# Mutating a minibinder against bis(5'-nucleosyl)-tetraphosphatase

The target is bis(5'-nucleosyl)-tetraphosphatase [asymmetrical] from Chlamydiota.

Target sequence: MRHIKDPKLRQDESFGVIPFSKARGKWEVFLIQHNRSGYWGFPKGHAEADETPQEAAFRELKEETNLELIQLIKKDPMMEQYTFMMDGERVYKRVFYFIAEVGGEVKLQTEEIHDGKWIPLPEATVQVTHQEGKSLLAQAKKMLPKC

Starting binder sequence: FNPNLTPKEQFLVVVEAAMREARELGDEGFLADAEAIHDFFLRNVADKGTPRNVEYLFDMLDDIEKYHAKLRQ

Computed backbone of the complex, before any changes:
């Protein structure tokens, strides 16, 4: 039971982007479906050595989707946290999402991403698999300027 | 991703494939970590885990694959 039981199982942090665009005349969000799990959510991943949280988030966005930052909607990231029991210990996972307008041509990293879609805001929350992601999306869309 | 499988069934397929790959590579560290995740899933998640539990196990498996691939370079 090498390192799996201890540091990774207790606390873990990832950084990602809730990626918005108005290129088609109304606000849409880009959602991805992970290839292995089939769950829908936002691009995210772990920081590499020497990365700031923002650098990690937008590197992961670029790697997974080819999308790039146009502007931050909000200066500070928003957090989701969830917990579960694993082998008698409580695990805490935190994901920090930067809320951003993004652009570029979508090119999915197909080894990790099964599908990706631009979804108009009224329909988007239903598509997100987990309740925590639905709650974050609901909060984030209130911060968008009007089209 | 196979839409005809539940997330738990899909995880089992994926972790078993990881163990096979680790054996083919002769990567004892990768195999040990994949086997630990597989055993944990069977004992604690397969019958009673939530969708979030399964998602975290997918994330852990991805992390150990990347870690061990780096070590092999």
């Amino acid at each position: 039971m090498r390192h799996i039981k201890d540091p990774k199982l207790r606390q873990d942090e990832s950084f990602g982007v809730i990626p918005f665009s108005k290129a088609r005349g109304k606000w849409e969000v880009f959602l991805i479906q992970h290839n292995r799990s089939g769950y829908w959510g936002f691009p995210k991943g772990h920081a590499e050595a020497d990365e700031t949280p923002q650098e990690a988030a937008f590197r992961e966005l670029k790697e997974e989707t080819n999308l790039e930052l146009i502007q931050l909607i909000k200066k500070d990231p928003m957090m989701e946290q969830y917990t579960f029991m694993m082998d008698g210990e409580r695990v805490y996972k935190r994901v920090f999402y930067f809320i951003a307008e993004v652009g570029g041509e979508v090119k999915l990293q197909t080894e990790e991403i099964h599908d990706g879609k631009w979804i108009p805001l009224p329909e988007a929350t239903v598509q997100v698999t987990h309740q925590e992601g639905k709650s974050l999306l609901a909060q984030a869309k209130k911060m968008l300027p009007k089209c | 991703f196979n839409p005809n499988l539940t997330p738990k069934e899909q995880f089992l397929v994926v972790v078993e494939a990881a163990m096979r790959e680790a054996r083919e590579l002769g990567d004892e560290g990768f195999l040990a970590d994949a086997e630990a995740i597989h055993d944990f899933f069977l004992r604690n998640v397969a019958d009673k885990g939530t969708p979030r539990n399964v998602e975290y196990l997918f994330d852990m498996l991805d992390d150990i694959e990347k870690y061990h691939a780096k070590l092999r370079q």

Every structure and outcome here comes from computation, and none has been measured in an assay.

## Round 1: position 60

M to S at position 60 yields a binder predicted to grip the target about as firmly as the starting design. In helix 3, M60 rests against target I4, L9 and M86, whereas the small serine only grazes I4. A new hydrogen bond from binder N44 to target D87 may offset the lost packing. The starting design remains the current lead.

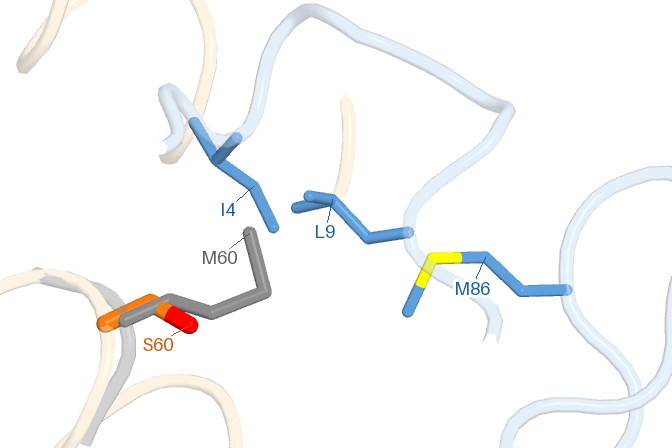
M to S at position 60, with the old side chain gray, the new one orange, and target I4, L9 and M86 blue. Here and below, any dashes link polar atoms that lie close in one sampled model; only those that persist from model to model count as bonds in the text.

## Round 2: position 1

With F to M at position 1, the modelled binder holds the target about as firmly. This loop phenylalanine contacts target Q33, S37, G38 and H114 and shares a backbone hydrogen bond with N35. Methionine merely brushes target S37 and Y39, and the binder shifts. The contacts do not explain why this costs so little. F1 stays.

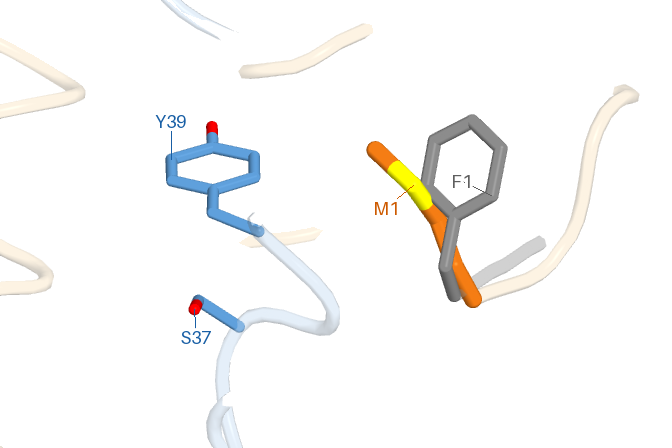
F to M at position 1 near target S37 and Y39, with the old binder laid onto the new pose.

## Round 3: position 10

The Q to N change at position 10 is predicted to be neutral for binding. From helix 1, glutamine only just reaches target R36, and the shorter asparagine makes no lasting contact, so there is probably little to lose. The lead keeps Q10.

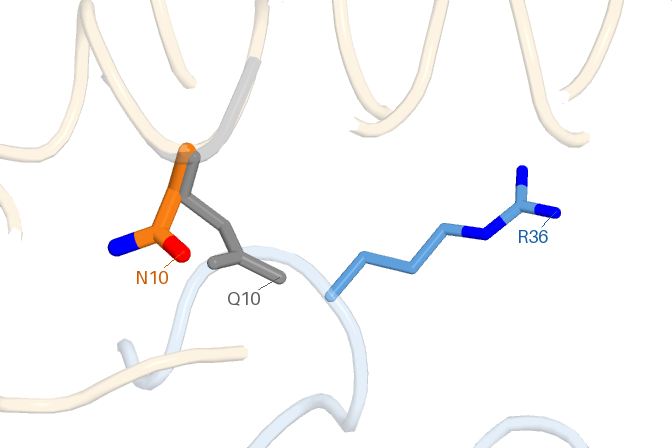
Q to N at position 10, shown with target R36.

## Round 4: position 51

Here P to A at position 51 keeps predicted binding steady. The backbone of this helix 3 proline hydrogen-bonds to target Y39, while alanine only skims Y39 and H130. Binder F1 also leaves target H114. Neither lost contact appears essential, and the mutation is set aside.

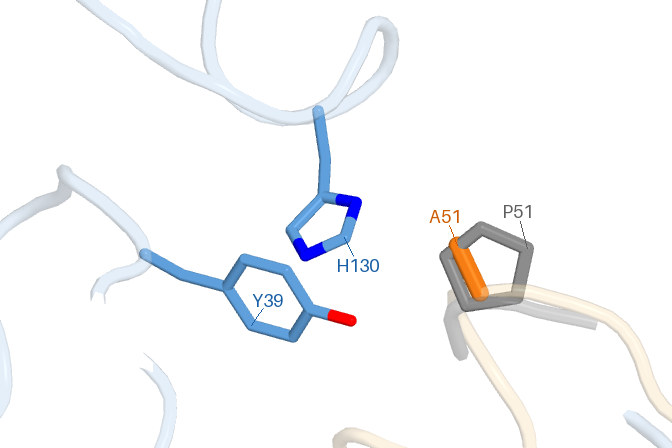
P to A at position 51 beside target Y39 and H130.

## Round 5: position 62

The model's output for D to E at position 62 is essentially unaltered binding. In helix 3, aspartate forms a salt bridge with target R36. The longer glutamate instead lies near the like charge of target E112. This looks unfavorable, so the bridge may be dispensable. D62 remains.

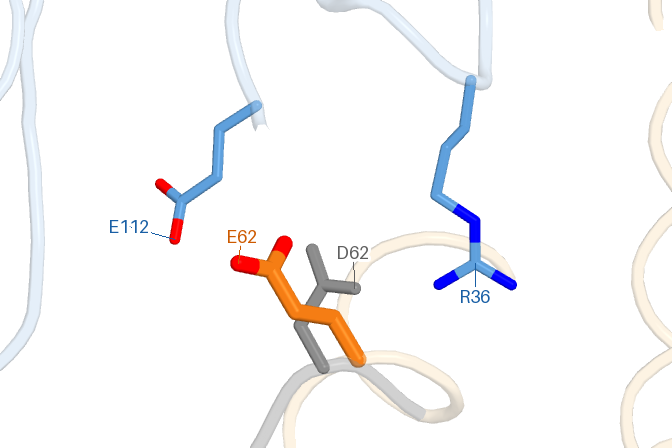
D to E at position 62, shown with target R36 and E112.

## Round 6: position 52

R to H at position 52 yields a binder expected to grip about as firmly as the current lead. The helix 3 arginine forms salt bridges with target E80 and E132 and lies against Y82 and H130. Histidine retains the Y82 contact and hydrogen-bonds to E132. New contacts from binder D33 to target H3 and I4 may compensate for the missing bridges. The lead is unchanged.

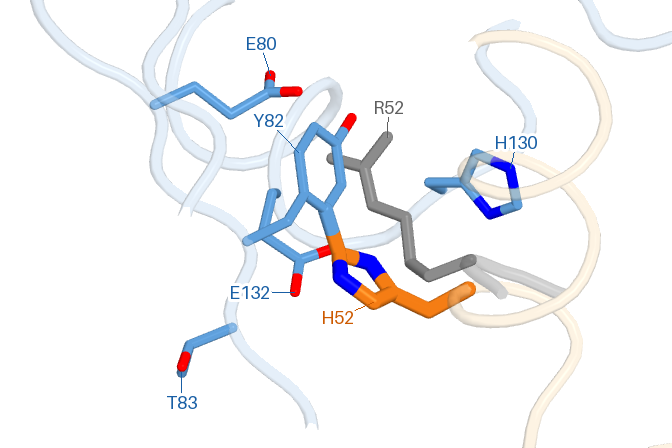
R to H at position 52 among target E80, Y82, T83, H130 and E132.

## Round 7: position 52

With R to K at position 52, the binder is predicted to hold the target more firmly. Lysine keeps the salt bridge to target E80 and packs against Y82 and E132. Although some contacts elsewhere disappear, binder E55 gains a salt bridge to target K44, and binder F40 and Y56 meet target F84 and Y82, respectively. The slimmer cation may let its neighbors settle better. This variant becomes the current lead.

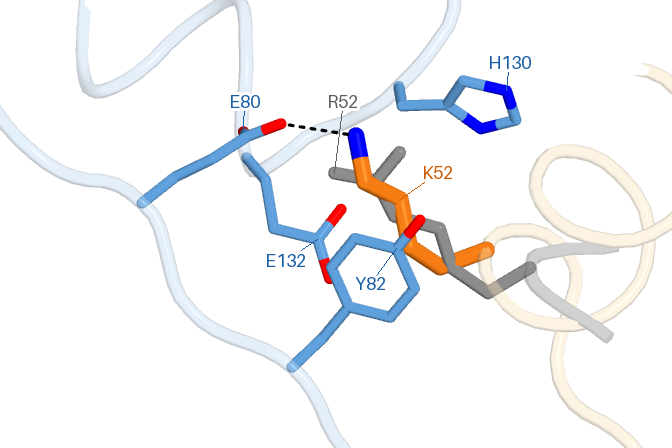
R to K at position 52 among target E80, Y82, H130 and E132.

## Round 8: position 53

The N to E change at position 53 is neutral for computed binding. This helix 3 site trades a hydrogen bond to the backbone of target T83 for packing against F84, apparently an even exchange. N53 is retained.

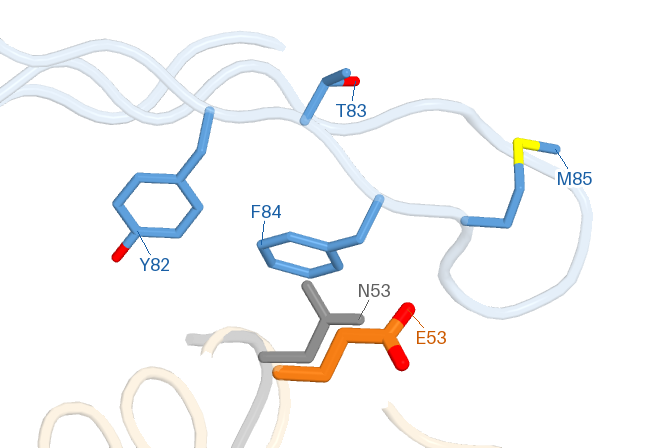
N to E at position 53 alongside target Y82, T83, F84 and M85.

## Round 9: position 61

Here L to P at position 61 sharply lowers predicted binding. Leucine leans on target R36, but the proline variant cannot be placed reliably on the target. Proline lacks the backbone NH that a helix needs, so it probably distorts helix 3, which carries most of the interface. The lead keeps L61.

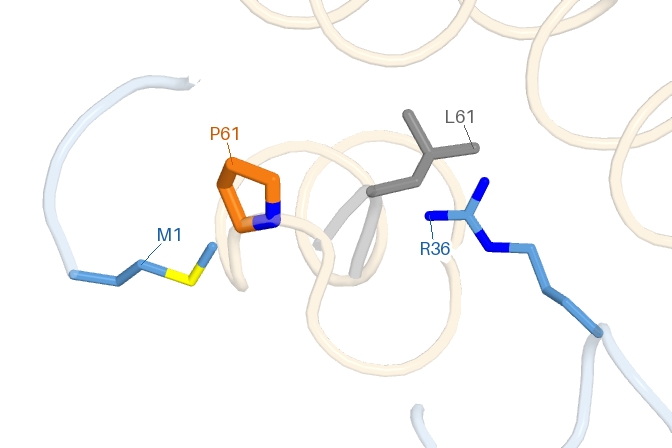
L to P at position 61 with target M1 and R36, the variant laid onto the earlier pose.

## Round 10: position 62

For D to I at position 62, the model reports about the same binding. Isoleucine gives up the salt bridge to target R36 and finds no stable partner, while binder Y56 loses its hydrogen bond to target D12. As with glutamate, the bridge seems expendable. The mutation is not carried forward.

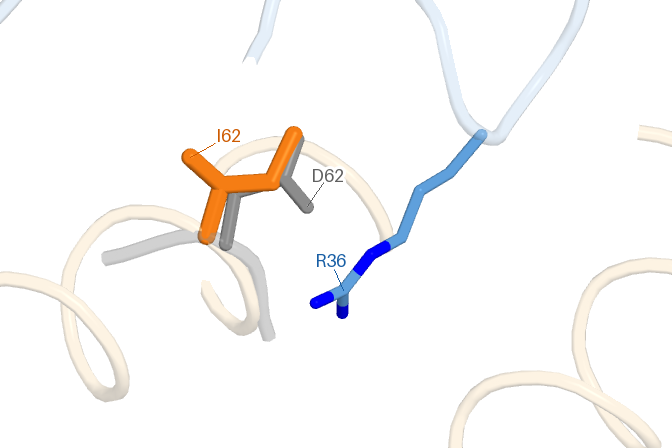
D to I at position 62, shown with target R36.

## Round 11: position 56

Y to R at position 56 yields a binder predicted to grip less firmly than the current lead. The helix 3 tyrosine hydrogen-bonds to target D12 and nestles against Y82, F84 and K93. Arginine still touches those three but bonds instead to the backbone of target L9, and the binder moves. Losing the ring and placing a positive charge beside target K93 are both plausible costs. Y56 stays.

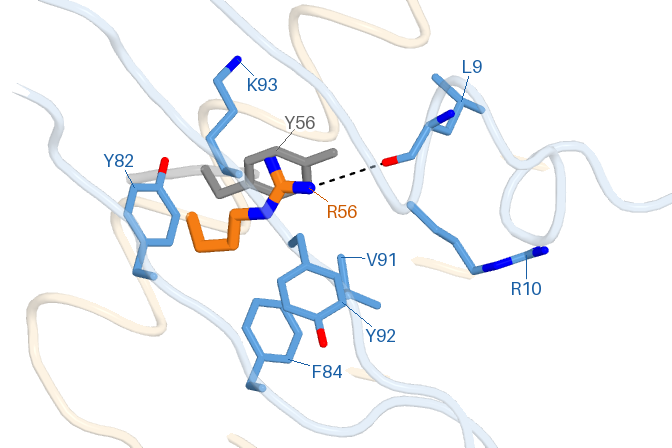
Y to R at position 56 amid target residues including L9, Y82, F84 and K93.

## Round 12: position 60

With M to Y at position 60, the modelled binder holds on about as firmly. Tyrosine preserves packing with target I4 and adds hydrogen bonds to the backbone of H3 and I4, while binder Y67 reaches target M1. This end of the target may be too flexible to reward extra contacts, which would also fit the serine result. M60 remains.

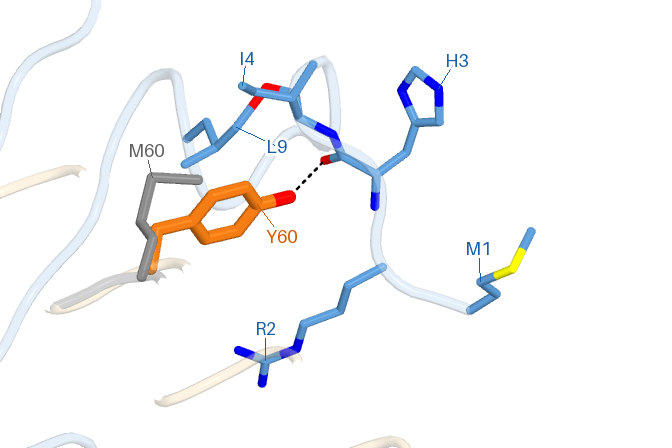
M to Y at position 60 near target M1, R2, H3, I4 and L9.

## Round 13: position 40

The F to Y change at position 40 is predicted to be neutral for binding. From helix 2, phenylalanine contacts the hydrophobic target residues I4, F84 and M86. Tyrosine lies against target M85 and M86 and hydrogen-bonds to the M85 backbone, perhaps balancing the packing it gives up. The lead keeps F40.

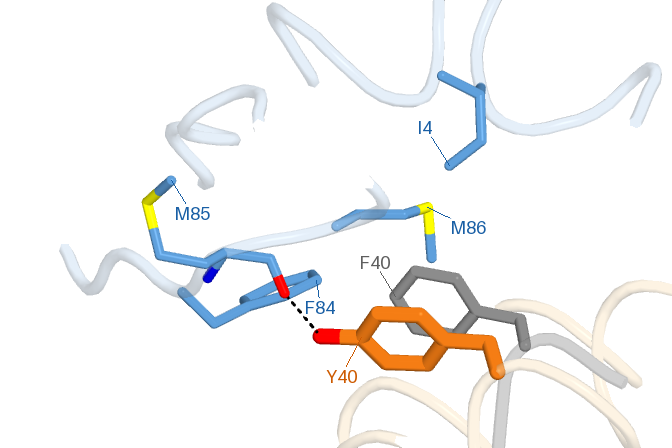
F to Y at position 40 beside target I4, F84, M85 and M86.

## Round 14: position 44

Here N to D at position 44 raises predicted binding. The helix 2 asparagine makes only glancing contact with target M85, M86 and D87. Aspartate settles against M86 and hydrogen-bonds to the D87 backbone, plausibly because a carboxylate is a strong acceptor for a loop's exposed NH. Binder K52 also gains contact with target H130, and binder M60 with target M86. D44 joins K52 in the current lead.

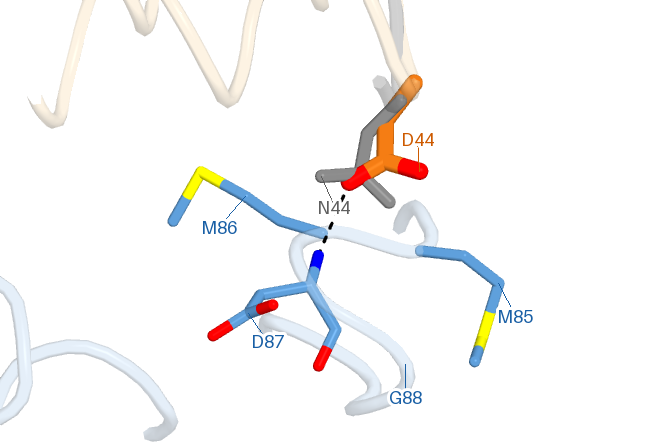
N to D at position 44 alongside target M85, M86, D87 and G88.

## Round 15: position 52

The model's output for K to L at position 52 is severely impaired binding. Leucine loses the salt bridge to target E80 and the contacts with Y82, H130 and E132, lying against F84 instead. Binder D44 and Y56 also lose their hydrogen bonds to the target. Arginine, histidine and lysine can all offer this acidic patch a polar partner, and leucine's inability to do so likely explains the drop. K52 stays.

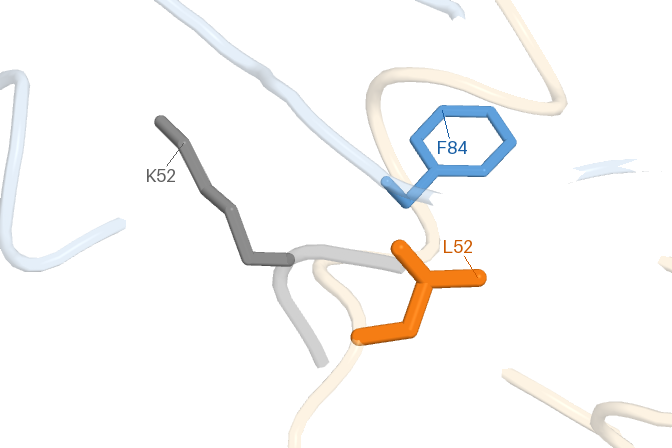
K to L at position 52 near target F84, with the old binder laid onto the new pose.

## Round 16: position 58

F to N at position 58 yields a binder expected to grip far less firmly than the current lead. The helix 3 phenylalanine covers target R36 and S37, and with asparagine the model finds no trustworthy arrangement of the complex. A small polar group presumably cannot replace the ring's broad packing surface. F58 is retained.

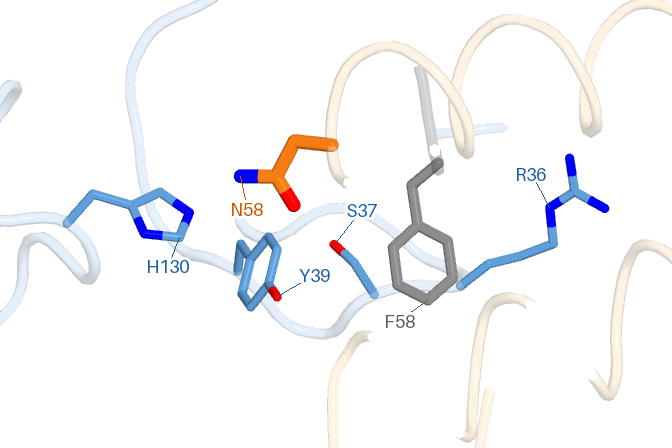
F to N at position 58 with target R36, S37, Y39 and H130, the variant laid onto the earlier pose.

## Round 17: position 14

With V to D at position 14, the binder is predicted to hold the target more firmly. In helix 1, valine simply rests against target R36. Aspartate keeps that contact and adds a salt bridge, and the backbone of binder F1 gains another hydrogen bond to target N35. The charge pairing probably outweighs the packing lost at target H130 and Y82. D14 enters the lead.

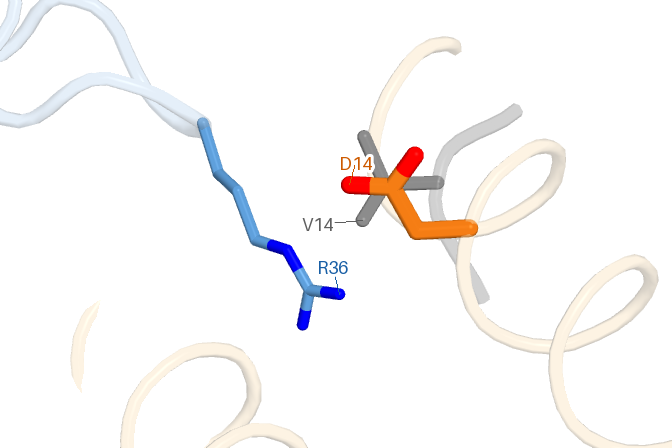
V to D at position 14 beside target R36.

## What this target wants from a binder

The best design overall combines R to K at position 52, N to D at position 44 and V to D at position 14. Its predicted binding is far better than that of the starting design, and its interface is modelled with confidence.

Final binder sequence: FNPNLTPKEQFLVDVEAAMREARELGDEGFLADAEAIHDFFLRDVADKGTPKNVEYLFDMLDDIEKYHAKLRQ

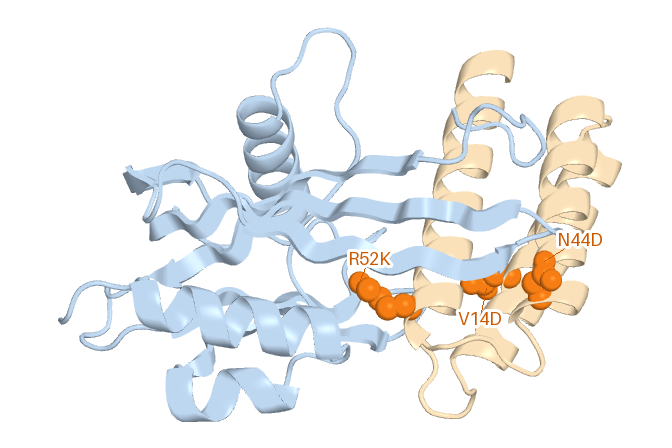
The final complex, with the target pale blue, the binder pale orange and the side chains that differ from the start as orange spheres.

The predictions favor an intact helix 3 as the main binding surface. On it they prefer lysine at position 52, facing target E80 and E132, tyrosine at 56, against target D12, F84 and K93, and phenylalanine at 58, over target R36 and S37. Binder E55 and D59 pair with target K44, though neither is tested by mutation. On the other helices, the predictions favor short acidic side chains: aspartate at 14 for target R36, and at 44 for the backbone of target D87.

Binder positions 1, 10, 40, 51, 53, 60 and 62 tolerate the mutations tried without a predicted gain, so an extra contact alone is no promise of improvement. The predictions argue against proline at 61, an aliphatic residue at 52, a positive charge at 56 and a small polar side chain at 58.